# Side-chain replacements in a minibinder for a xylanase CBM-cenC domain

The target is the CBM-cenC domain of endo-1,4-beta-xylanase 3 from Arabidopsis thaliana. The site consists of β-strands and neighbouring loops, with a mixture of hydrophobic and charged side chains. A 66-residue minibinder lays its N-terminal strand along a target strand and rests two helices on the adjoining surface.

Target sequence: KIILNPNFEDGLNNWTGRACKIVLHESMDSGKIVPLSGKVFAAATQRKDTWNGIQQEISGRFRRKRVYEVTAVVRIFGNNVTSATVQATLWVLNANKREQYIVIANVQATDKNWVELKGKFVIHGSPSRVILYLEGPP

Starting binder: PLDGIRAVEYDINDPGSRRVILEFFEEVREELRRARRSGRASRRELAGIADQFAAARELADEIEAQ

Co-folded model of the target and the binder:
Amino acid sequence: KIILNPNFEDGLNNWTGRACKIVLHESMDSGKIVPLSGKVFAAATQRKDTWNGIQQEISGRFRRKRVYEVTAVVRIFGNNVTSATVQATLWVLNANKREQYIVIANVQATDKNWVELKGKFVIHGSPSRVILYLEGPP
Amino acid sequence: PLDGIRAVEYDINDPGSRRVILEFFEEVREELRRARRSGRASRRELAGIADQFAAARELADEIEAQ
């Protein structure tokens, strides 16, 4: 498995904030927001830019000659934003120290329901670091 | 908020995965064509899509060589 702790059953193990803070919730908005599955979901707080979001380093867990399909379940809450694009992106540091950004997928998410973001990627070459992260509204 | 995120692996050497990999190649090919045609994609965006196209093409060629 290339994504560890995928549903937050181990708390925030393996997950960090990309220039932001991550908090787990059993519910938000007076109970109107609950997990679609399981007992908890994660929210990114203290975001100051679109690229601030939850991230996981996946370096070394993917294999060559494979295609990976990522599925994330997301929604919007807060800051009077009712709809916005949420994007899943890979930051890749190649062996020659050059950075590359690969967009896995994006979706228009709302503050009214969970939506599924789904996309595929393949890793070319032998990168030294790979981080998967979510991007959202300003 | 994020409820969860998971990944499924498709191995080129698994016969059941080959259709998915060929479909991915077609999807990336079309994505690259759209990005070039629109003229709105940045150089970084085009480079990322082109990389994925090249990598997917290599896998598709290997499958067809079977």
């Amino acid at each position: 498995k290339i994504i560890l702790n995928p549903n937050f059953e181990d708390g925030l193990n393996n997950w960090t904030g990309r220039a932001c803070k991550i908090v787990l919730h059993e519910s938000m908005d007076s109970g109107k927001i609950v997990p679609l599955s399981g007992k908890v979901f994660a929210a990114a707080t203290q975001r100051k830019d679109t690229w601030n979001g939850i991230q996981q380093e996946i370096s070394g867990r993917f294999r060559r000659k494979r295609v990976y399909e990522v599925t994330a379940v997301v929604r919007i809450f807060g800051n009077n934003v009712t709809s916005a694009t949420v994007q899943a992106t890979l930051w890749v540091l190649n062996a020659n120290k050059r950075e590359q950004y690969i967009v896995i997928a994006n979706v228009q998410a709302t503050d009214k329901n969970w939506v599924e973001l789904k996309g595929k990627f393949v890793i070319h070459g032998s990168p030294s670091r790979v981080i998967l992260y979510l991007e959202g509204p300003p | 908020p994020l409820d969860g995120i998971r990944a499924v692996e498709y191995d080129i050497n698994d016969p059941g995965s080959r259709r998915v990999i060929l479909e991915f190649f077609e999807e990336v090919r079309e994505e690259l064509r759209r990005a070039r045609r629109s003229g709105r994609a940045s150089r970084r965006e085009l480079a990322g899509i082109a990389d994925q196209f090249a990598a997917a093409r290599e896998l598709a060629d290997e499958i067809e060589a079977q």

Every structure and outcome described here is computed rather than measured. Each round makes one or more replacements in the reference, the best design so far, which is initially the starting binder.

## Round 1: P1Q

Binder P1 begins the strand, touching target F41, R75, I76, F77 and W114. Replacing it with glutamine is predicted to destabilize the complex. Q1 stays against target F41 and W114, reaches A43 and hydrogen-bonds to the F77 backbone, but a polar amide probably suits these aromatic surroundings poorly. Proline stays.

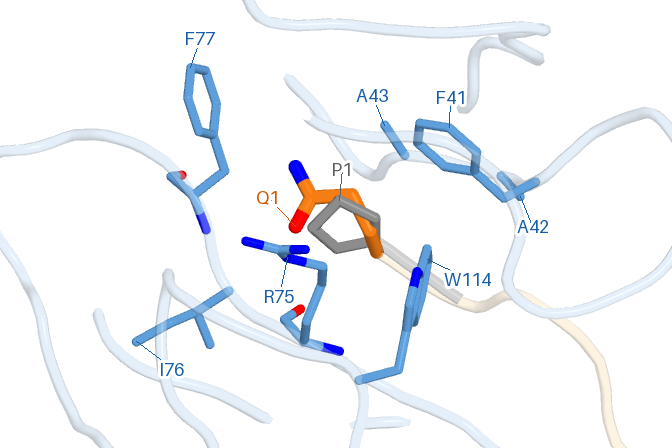
P1Q among target residues including F41, F77 and W114, with the old side chain gray, the new one orange and the target's residues blue. These views use one predicted model apiece and draw its polar contacts as dashes; only those that persist from model to model count as bonds in the text.

## Round 2: R44D

In the binder's second helix, R44 lies against target Y101. The predicted effect of aspartate here is negative, so the reference is unchanged. D44 makes no lasting contact with the target, perhaps because it is too short to lie along the tyrosine ring.

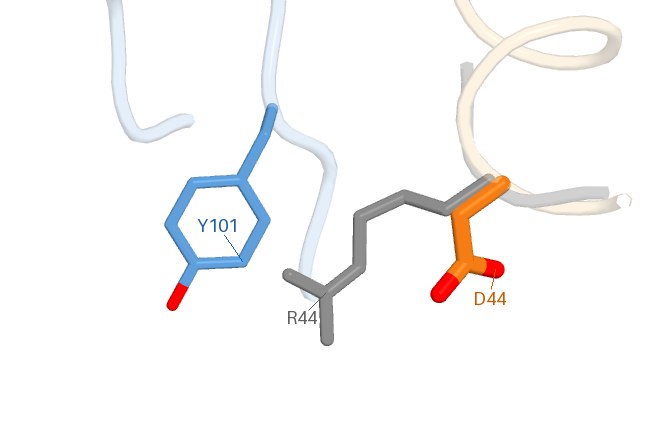
R44D beside target Y101.

## Round 3: E9A/D11Q/A55Y

Binder strand residues E9 and D11 form salt bridges with target R66, and E9 also hydrogen-bonds to target Y68. Binder A55, in the second helix, touches target V122 and H124. Replacing all three brings a large predicted loss, and the set is dropped.

The binder can no longer be placed reliably. Lost charge pairing or crowding by the tyrosine could be responsible, but the effects cannot be separated.

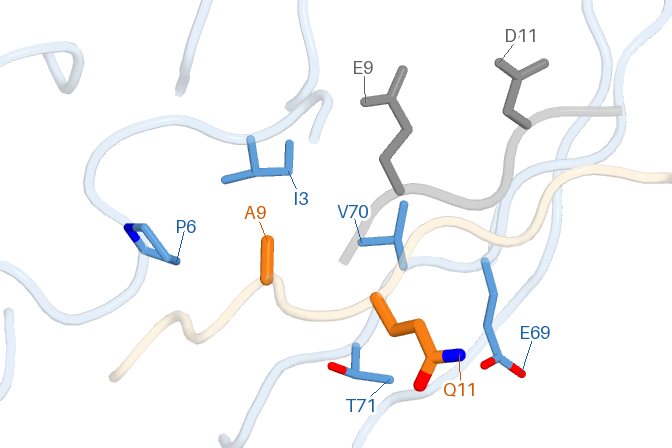
E9A and D11Q, with the old binder laid onto the new pose, near target I3, P6, E69, V70 and T71.

## Round 4: P1W/R6Q/I12Y

Binder P1 sits among target F41, F77 and W114, strand residue R6 pairs with target T71, and loop residue I12 meets target K65. The variant is expected to be a much weaker binder and is discarded. Its position on the target is too uncertain for contacts to be read. The larger rings may be hard to accommodate, though no single replacement can be blamed.

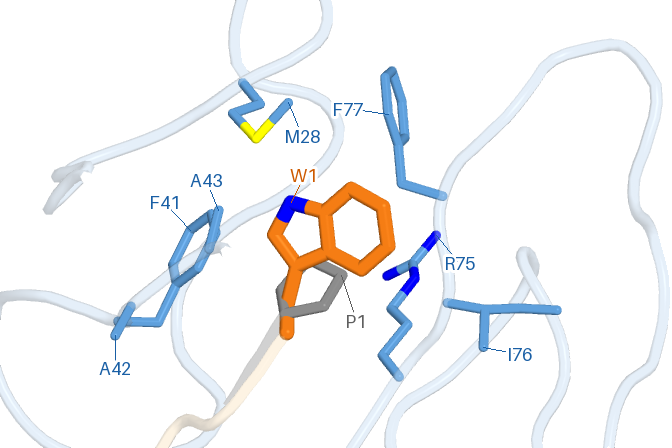
P1W with target residues including M28, F41, R75 and F77.

## Round 5: G48L

Binder G48, in the second helix, only grazes target Q100 and Y101. With leucine, the modelled interface deteriorates sharply. L48 contacts target Q100, but binder R44, D51 and Q52 lose their packing against target Y101, Q100 and F121, respectively. The added bulk seems to wedge the helix away, and glycine is retained.

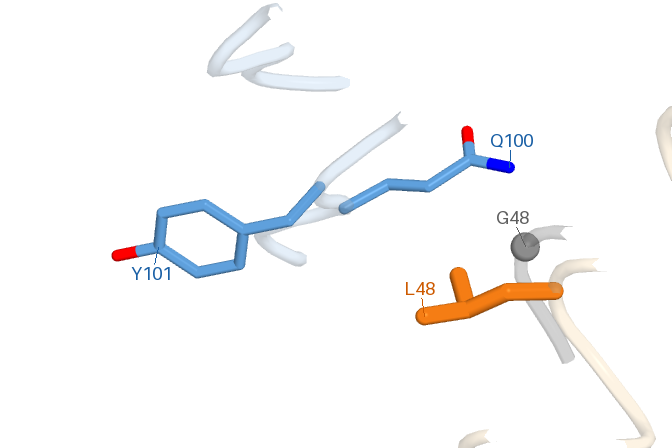
G48L next to target Q100 and Y101.

## Round 6: Q52N

One helical turn along, binder Q52 rests against target I102 and F121 and hydrogen-bonds to the V122 backbone. Shortening it to asparagine is predicted to destabilize the complex severely. N52 merely brushes these residues, and the hydrogen bond is gone. Since both side chains end in an amide, reach is the likely difference. Glutamine remains.

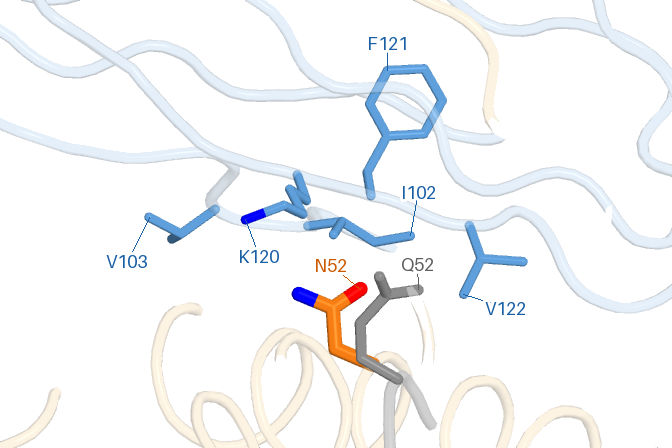
Q52N with target I102, V103, K120, F121 and V122.

## Round 7: P1A

Alanine replaces binder P1, removing the ring that touches target F41, R75, I76, F77 and W114. The result is a predicted gain, and this variant becomes the reference. A1 keeps contact with target F41 and W114, along with the backbone hydrogen bond to R75. The reduced contact does not explain the gain, although alanine may let the strand end settle more freely while remaining nonpolar.

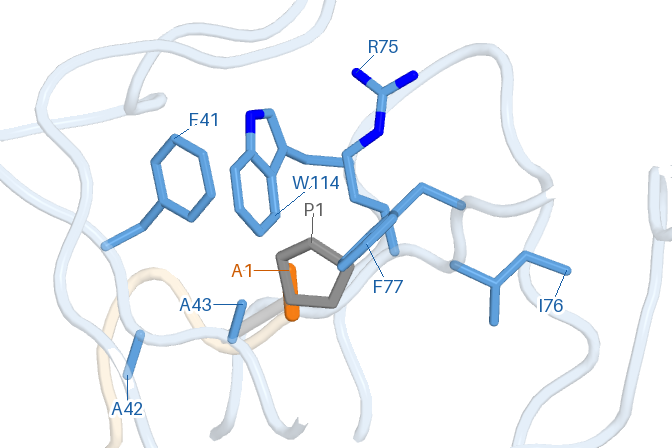
P1A near target F41, R75, F77 and W114.

## Round 8: R6T

Binder R6 lies against target T71, and their backbones are hydrogen-bonded. Threonine leaves predicted binding about the same and is not adopted. T6 preserves the backbone pairing and touches target P6 instead, suggesting that the arginine side chain contributes little.

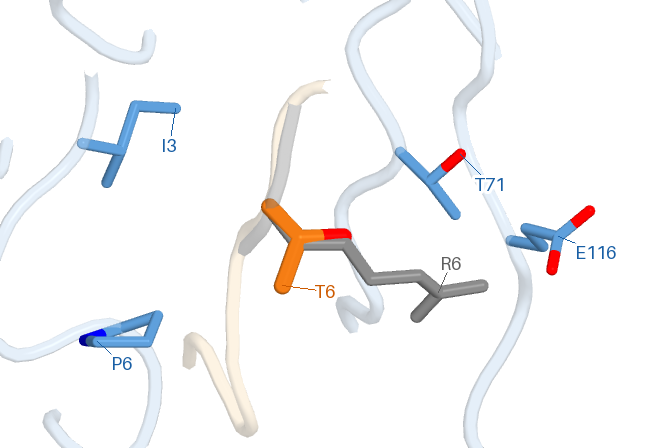
R6T with target I3, P6, T71 and E116.

## Round 9: R6W/V8W/E62L

Binder R6 and V8 pair through their backbones with target T71 and E69, while E62, in the binder's second helix, forms a salt bridge with target K65. The predicted effect of the three replacements is roughly neutral, and the reference stands.

Both tryptophans maintain the pairing, and W6 touches target P6. L62 still contacts target K65 without the salt bridge, and the bridge from binder E27 to target K120 also disappears. The replaced positions appear tolerant, though opposing effects could cancel.

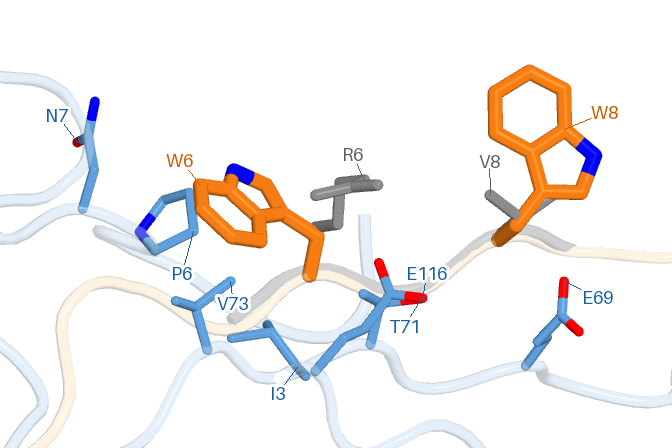
R6W and V8W near target residues including P6, E69 and T71.

## Round 10: D51S

In the reference, D51 of the binder's second helix touches and hydrogen-bonds to target Q100 and H124. Serine produces no clear predicted gain or loss, so aspartate stays. S51 bonds only to target Q100, which suggests that the link to H124 is dispensable.

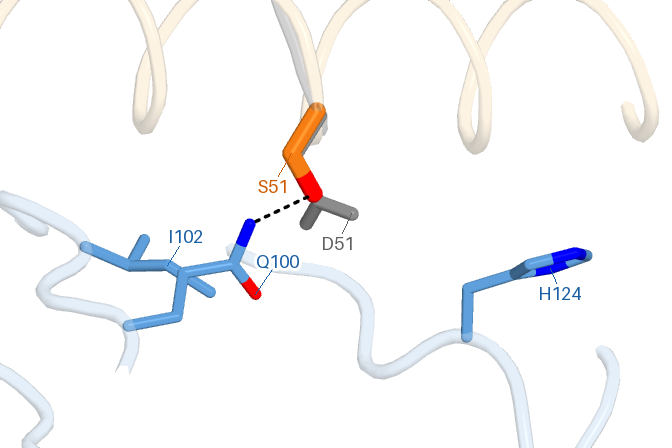
D51S with target Q100, I102 and H124.

## Round 11: A1P/D3E/D51E

Binder A1 touches target F41 and W114, and binder D51 bonds to target Q100 and H124. In the binder strand, D3 nestles against target P35, V73 and W114 and hydrogen-bonds to L36 and S37. This combination is expected to be a weaker binder and is set aside.

P1 regains its earlier contacts, E3 additionally reaches the target G38 backbone, and E51 loses the hydrogen bond to target Q100. Undoing P1A plausibly contributes, but the other replacements may matter too.

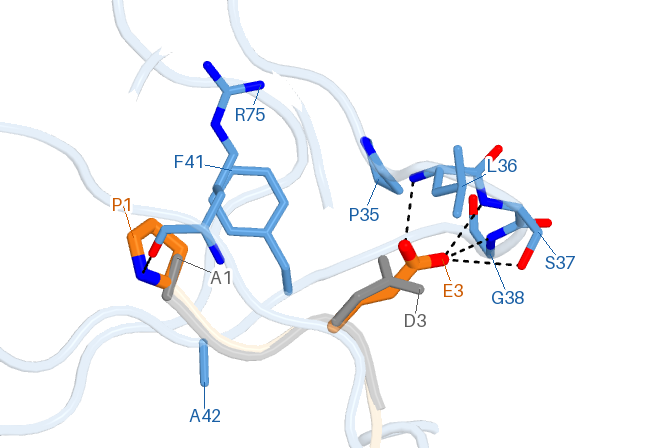
D3E and A1P with target residues including P35, L36, S37, G38 and F41.

## Round 12: V8I/R44A/A55V

Binder V8 pairs with target E69, binder R44 touches target Y101, and binder A55 faces target V122 and H124. The modelled interface deteriorates with these replacements, and none is kept.

Locally, little seems amiss: I8 adds packing against target E69, A44 gains a backbone hydrogen bond to target Y101, and V55 keeps its neighbours. However, binder I12 loses its hold on target K65, and binder E27 its salt bridge to target K120, so an unfavourable shift of the binder is possible.

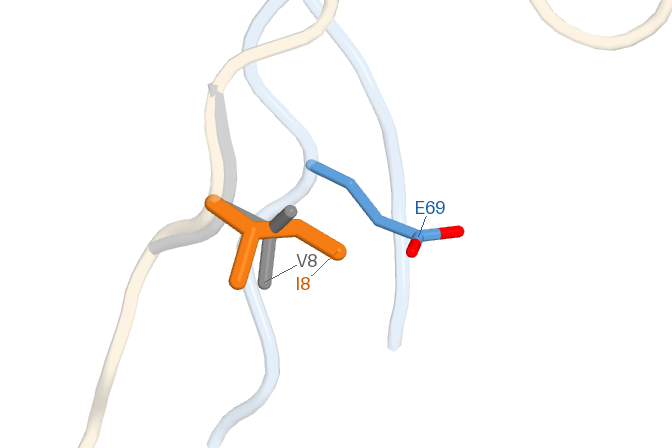
V8I beside target E69.

## Round 13: Y10L

Binder strand residue Y10 touches target V67 and E69, hydrogen-bonding to the latter. Leucine is predicted to leave the complex about as stable and is not carried forward. L10 gives up target E69 but retains packing and backbone pairing with V67 and reaches K120. Nonpolar contact may therefore suffice here.

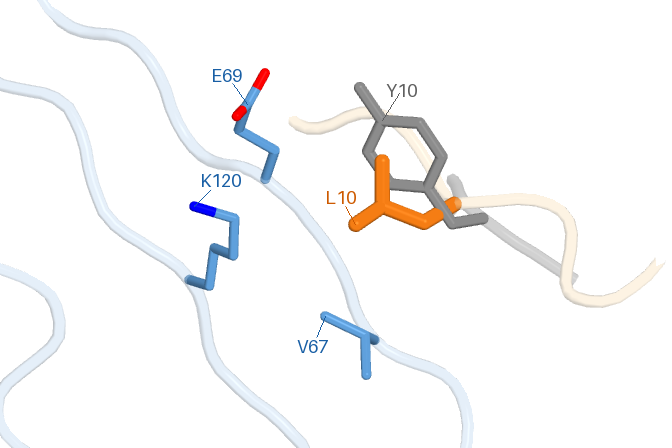
Y10L with target V67, E69 and K120.

## Round 14: D3N/R6S/A47D

Binder D3 bonds to the target loop at L36 and S37, binder R6 pairs with target T71, and A47 in the binder's second helix scarcely reaches target Q100. Together the replacements are predicted to stabilize the complex, and all three enter the reference.

N3 loses a hydrogen bond to the target S37 side chain but gains one to the V40 backbone and touches F41. S6 keeps the strand pairing, while D47 remains at the fringe. Unlike aspartate, asparagine can donate side-chain hydrogen bonds, which may suit this loop, but its contribution is not isolated.

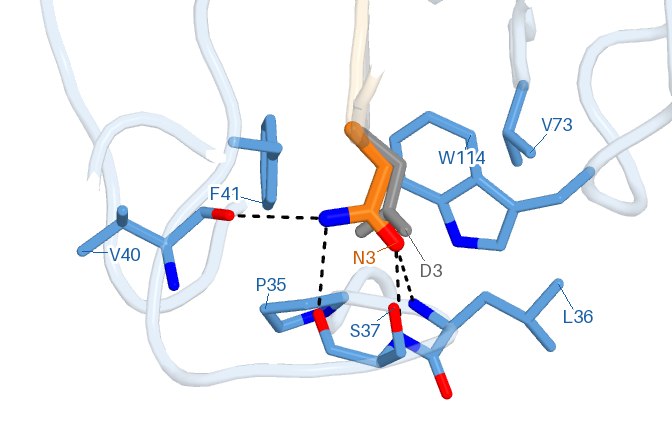
D3N among target P35, L36, S37, V40, F41, V73 and W114.

## Round 15: D11S/D51H/L59N

Binder D11 forms a salt bridge with target R66, binder D51 bonds to target Q100, and L59 in the binder's second helix leans on target K65. Replacing them gives a predicted loss, so the reference holds.

S11 hydrogen-bonds to target R66, H51 extends to target I102 and H124, and N59 bonds to the target K65 backbone. These contacts may fail to repay the lost salt bridge and the lost packing of binder residues 12 and 59 against target K65.

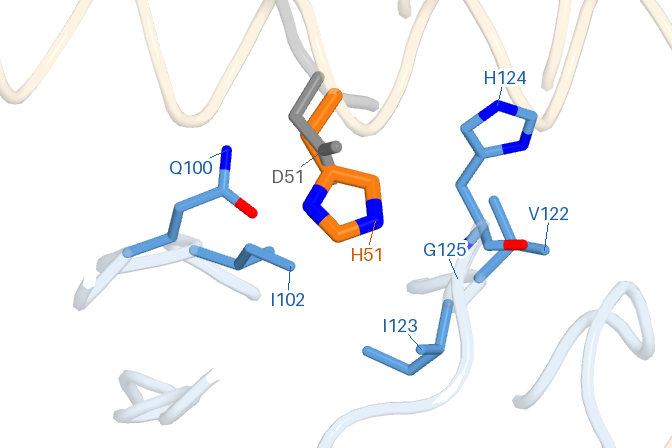
D51H with target residues including Q100, I102 and H124.

## Round 16: L2F

From the binder strand, L2 points into a hydrophobic pocket formed by target F8, I54 and L134. Phenylalanine has a negative predicted effect, and leucine is kept. F2 additionally packs against target A42, A44 and V74, while binder I5 trades target I3 and V70 for L134. The larger ring probably disturbs the seating of the strand.

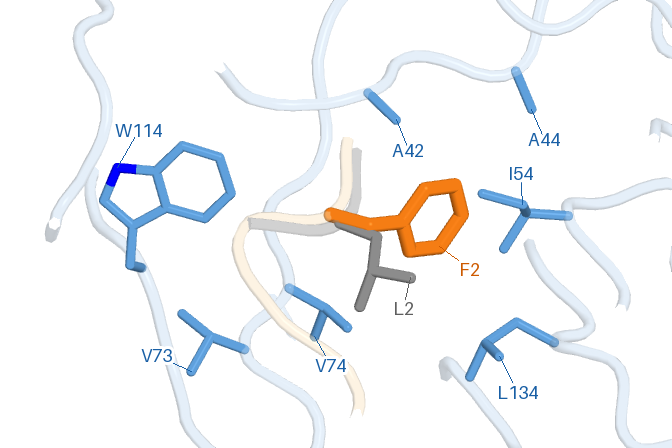
L2F near target A42, A44, I54, V74 and L134.

## Round 17: A1M

Binder A1 contacts target F41 and W114. With methionine, the modelled interface improves slightly, making this the new reference. M1 keeps those neighbours and also lies against target M28, I33, A43, R75 and F77. Its flexible chain may fill the hydrophobic space without glutamine's polarity or proline's rigidity.

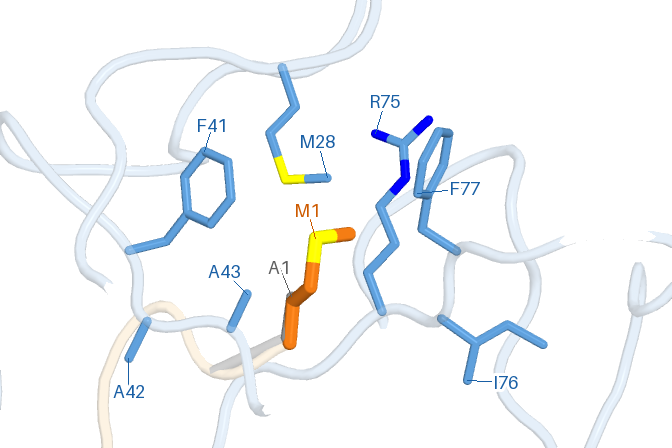
A1M with target residues including M28, F41, A43 and F77.

## Round 18: I12V

Binder loop residue I12 touches target K65 and shares a backbone hydrogen bond with it. The valine variant is expected to bind about equally well, and isoleucine stays. V12 preserves both interactions, so the extra carbon of isoleucine appears unimportant.

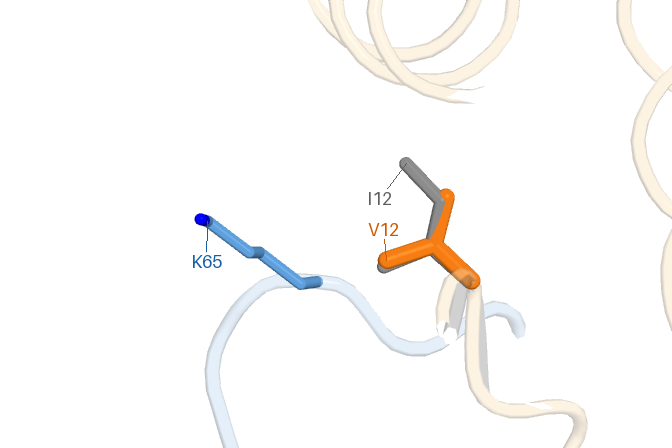
I12V beside target K65.

## Round 19: M1W/V8N/A55Q

Binder M1 lies among target residues including M28, I33, F41 and W114. Binder V8 pairs with target E69, and binder A55 touches target V122 and H124. The predicted effect is strongly negative, and the set is rejected.

W1 leaves target M28, I33, F41 and W114 and turns toward A44, T45 and I76. N8 maintains the pairing, while Q55 adds target I123 and a bond to the H124 backbone. A misfitting tryptophan or crowding at binder position 55 could each contribute.

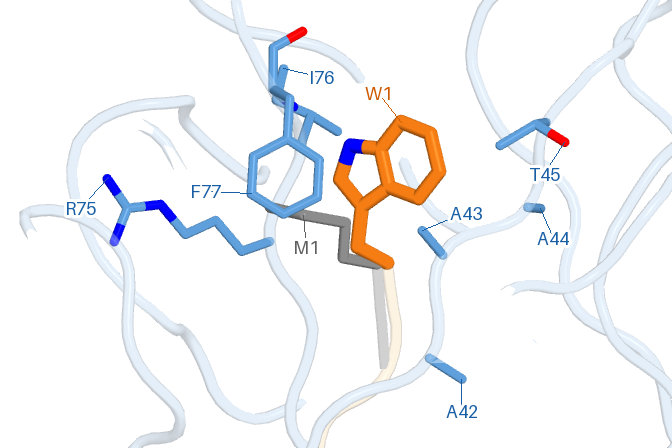
M1W near target A43, A44, T45, I76 and F77.

## The final design

The best design is the reference from round 17, which carries P1M/D3N/R6S/A47D relative to the start. It is expected to be a much stronger binder than the starting design, and its interface is predicted with confidence.

Final binder: MLNGISAVEYDINDPGSRRVILEFFEEVREELRRARRSGRASRRELDGIADQFAAARELADEIEAQ

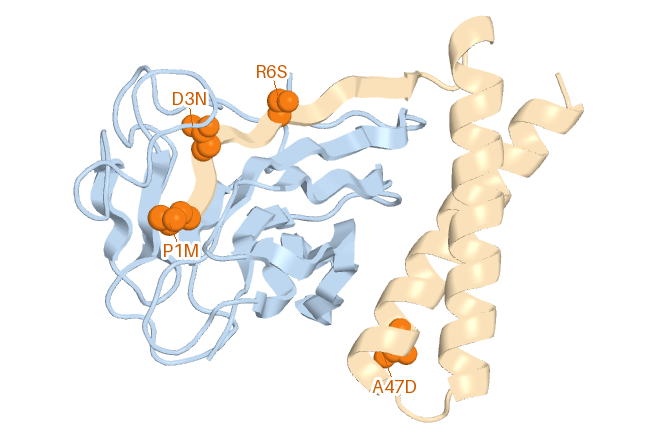
The final complex, with the target pale blue, the binder pale orange and side chains that differ from the start as orange spheres.

## What this target wants from a binder

The predictions favor a binder strand whose backbone pairs with target V67 through R75, anchored by well-fitted hydrophobic side chains. At binder position 1, methionine is slightly preferred to alanine and both to proline, while glutamine fares worse. Position 2 favors leucine over phenylalanine. Binder I5 and F24 also occupy hydrophobic surfaces, although neither is tested. Asparagine at position 3 appears to suit the target loop, with the caveat that it arrives alongside other replacements.

In the binder's second helix, the models favor glycine at 48, the full reach of glutamine at 52 and arginine over aspartate at 44. Combined replacements give less direct support for acidic residues at 9 and 11 facing target R66, alanine at 55 and leucine at 59. Binder positions 6, 8, 10, 12, 51 and 62 tolerate at least some change.

The clearest things to avoid are bulk at 48 and a shortened side chain at 52. Tryptophan at 1 and larger residues at 55 are also suspect, since they occur only in combinations with predicted losses. Throughout, added contacts are no guarantee of a predicted gain, especially when they displace contacts the binder already makes.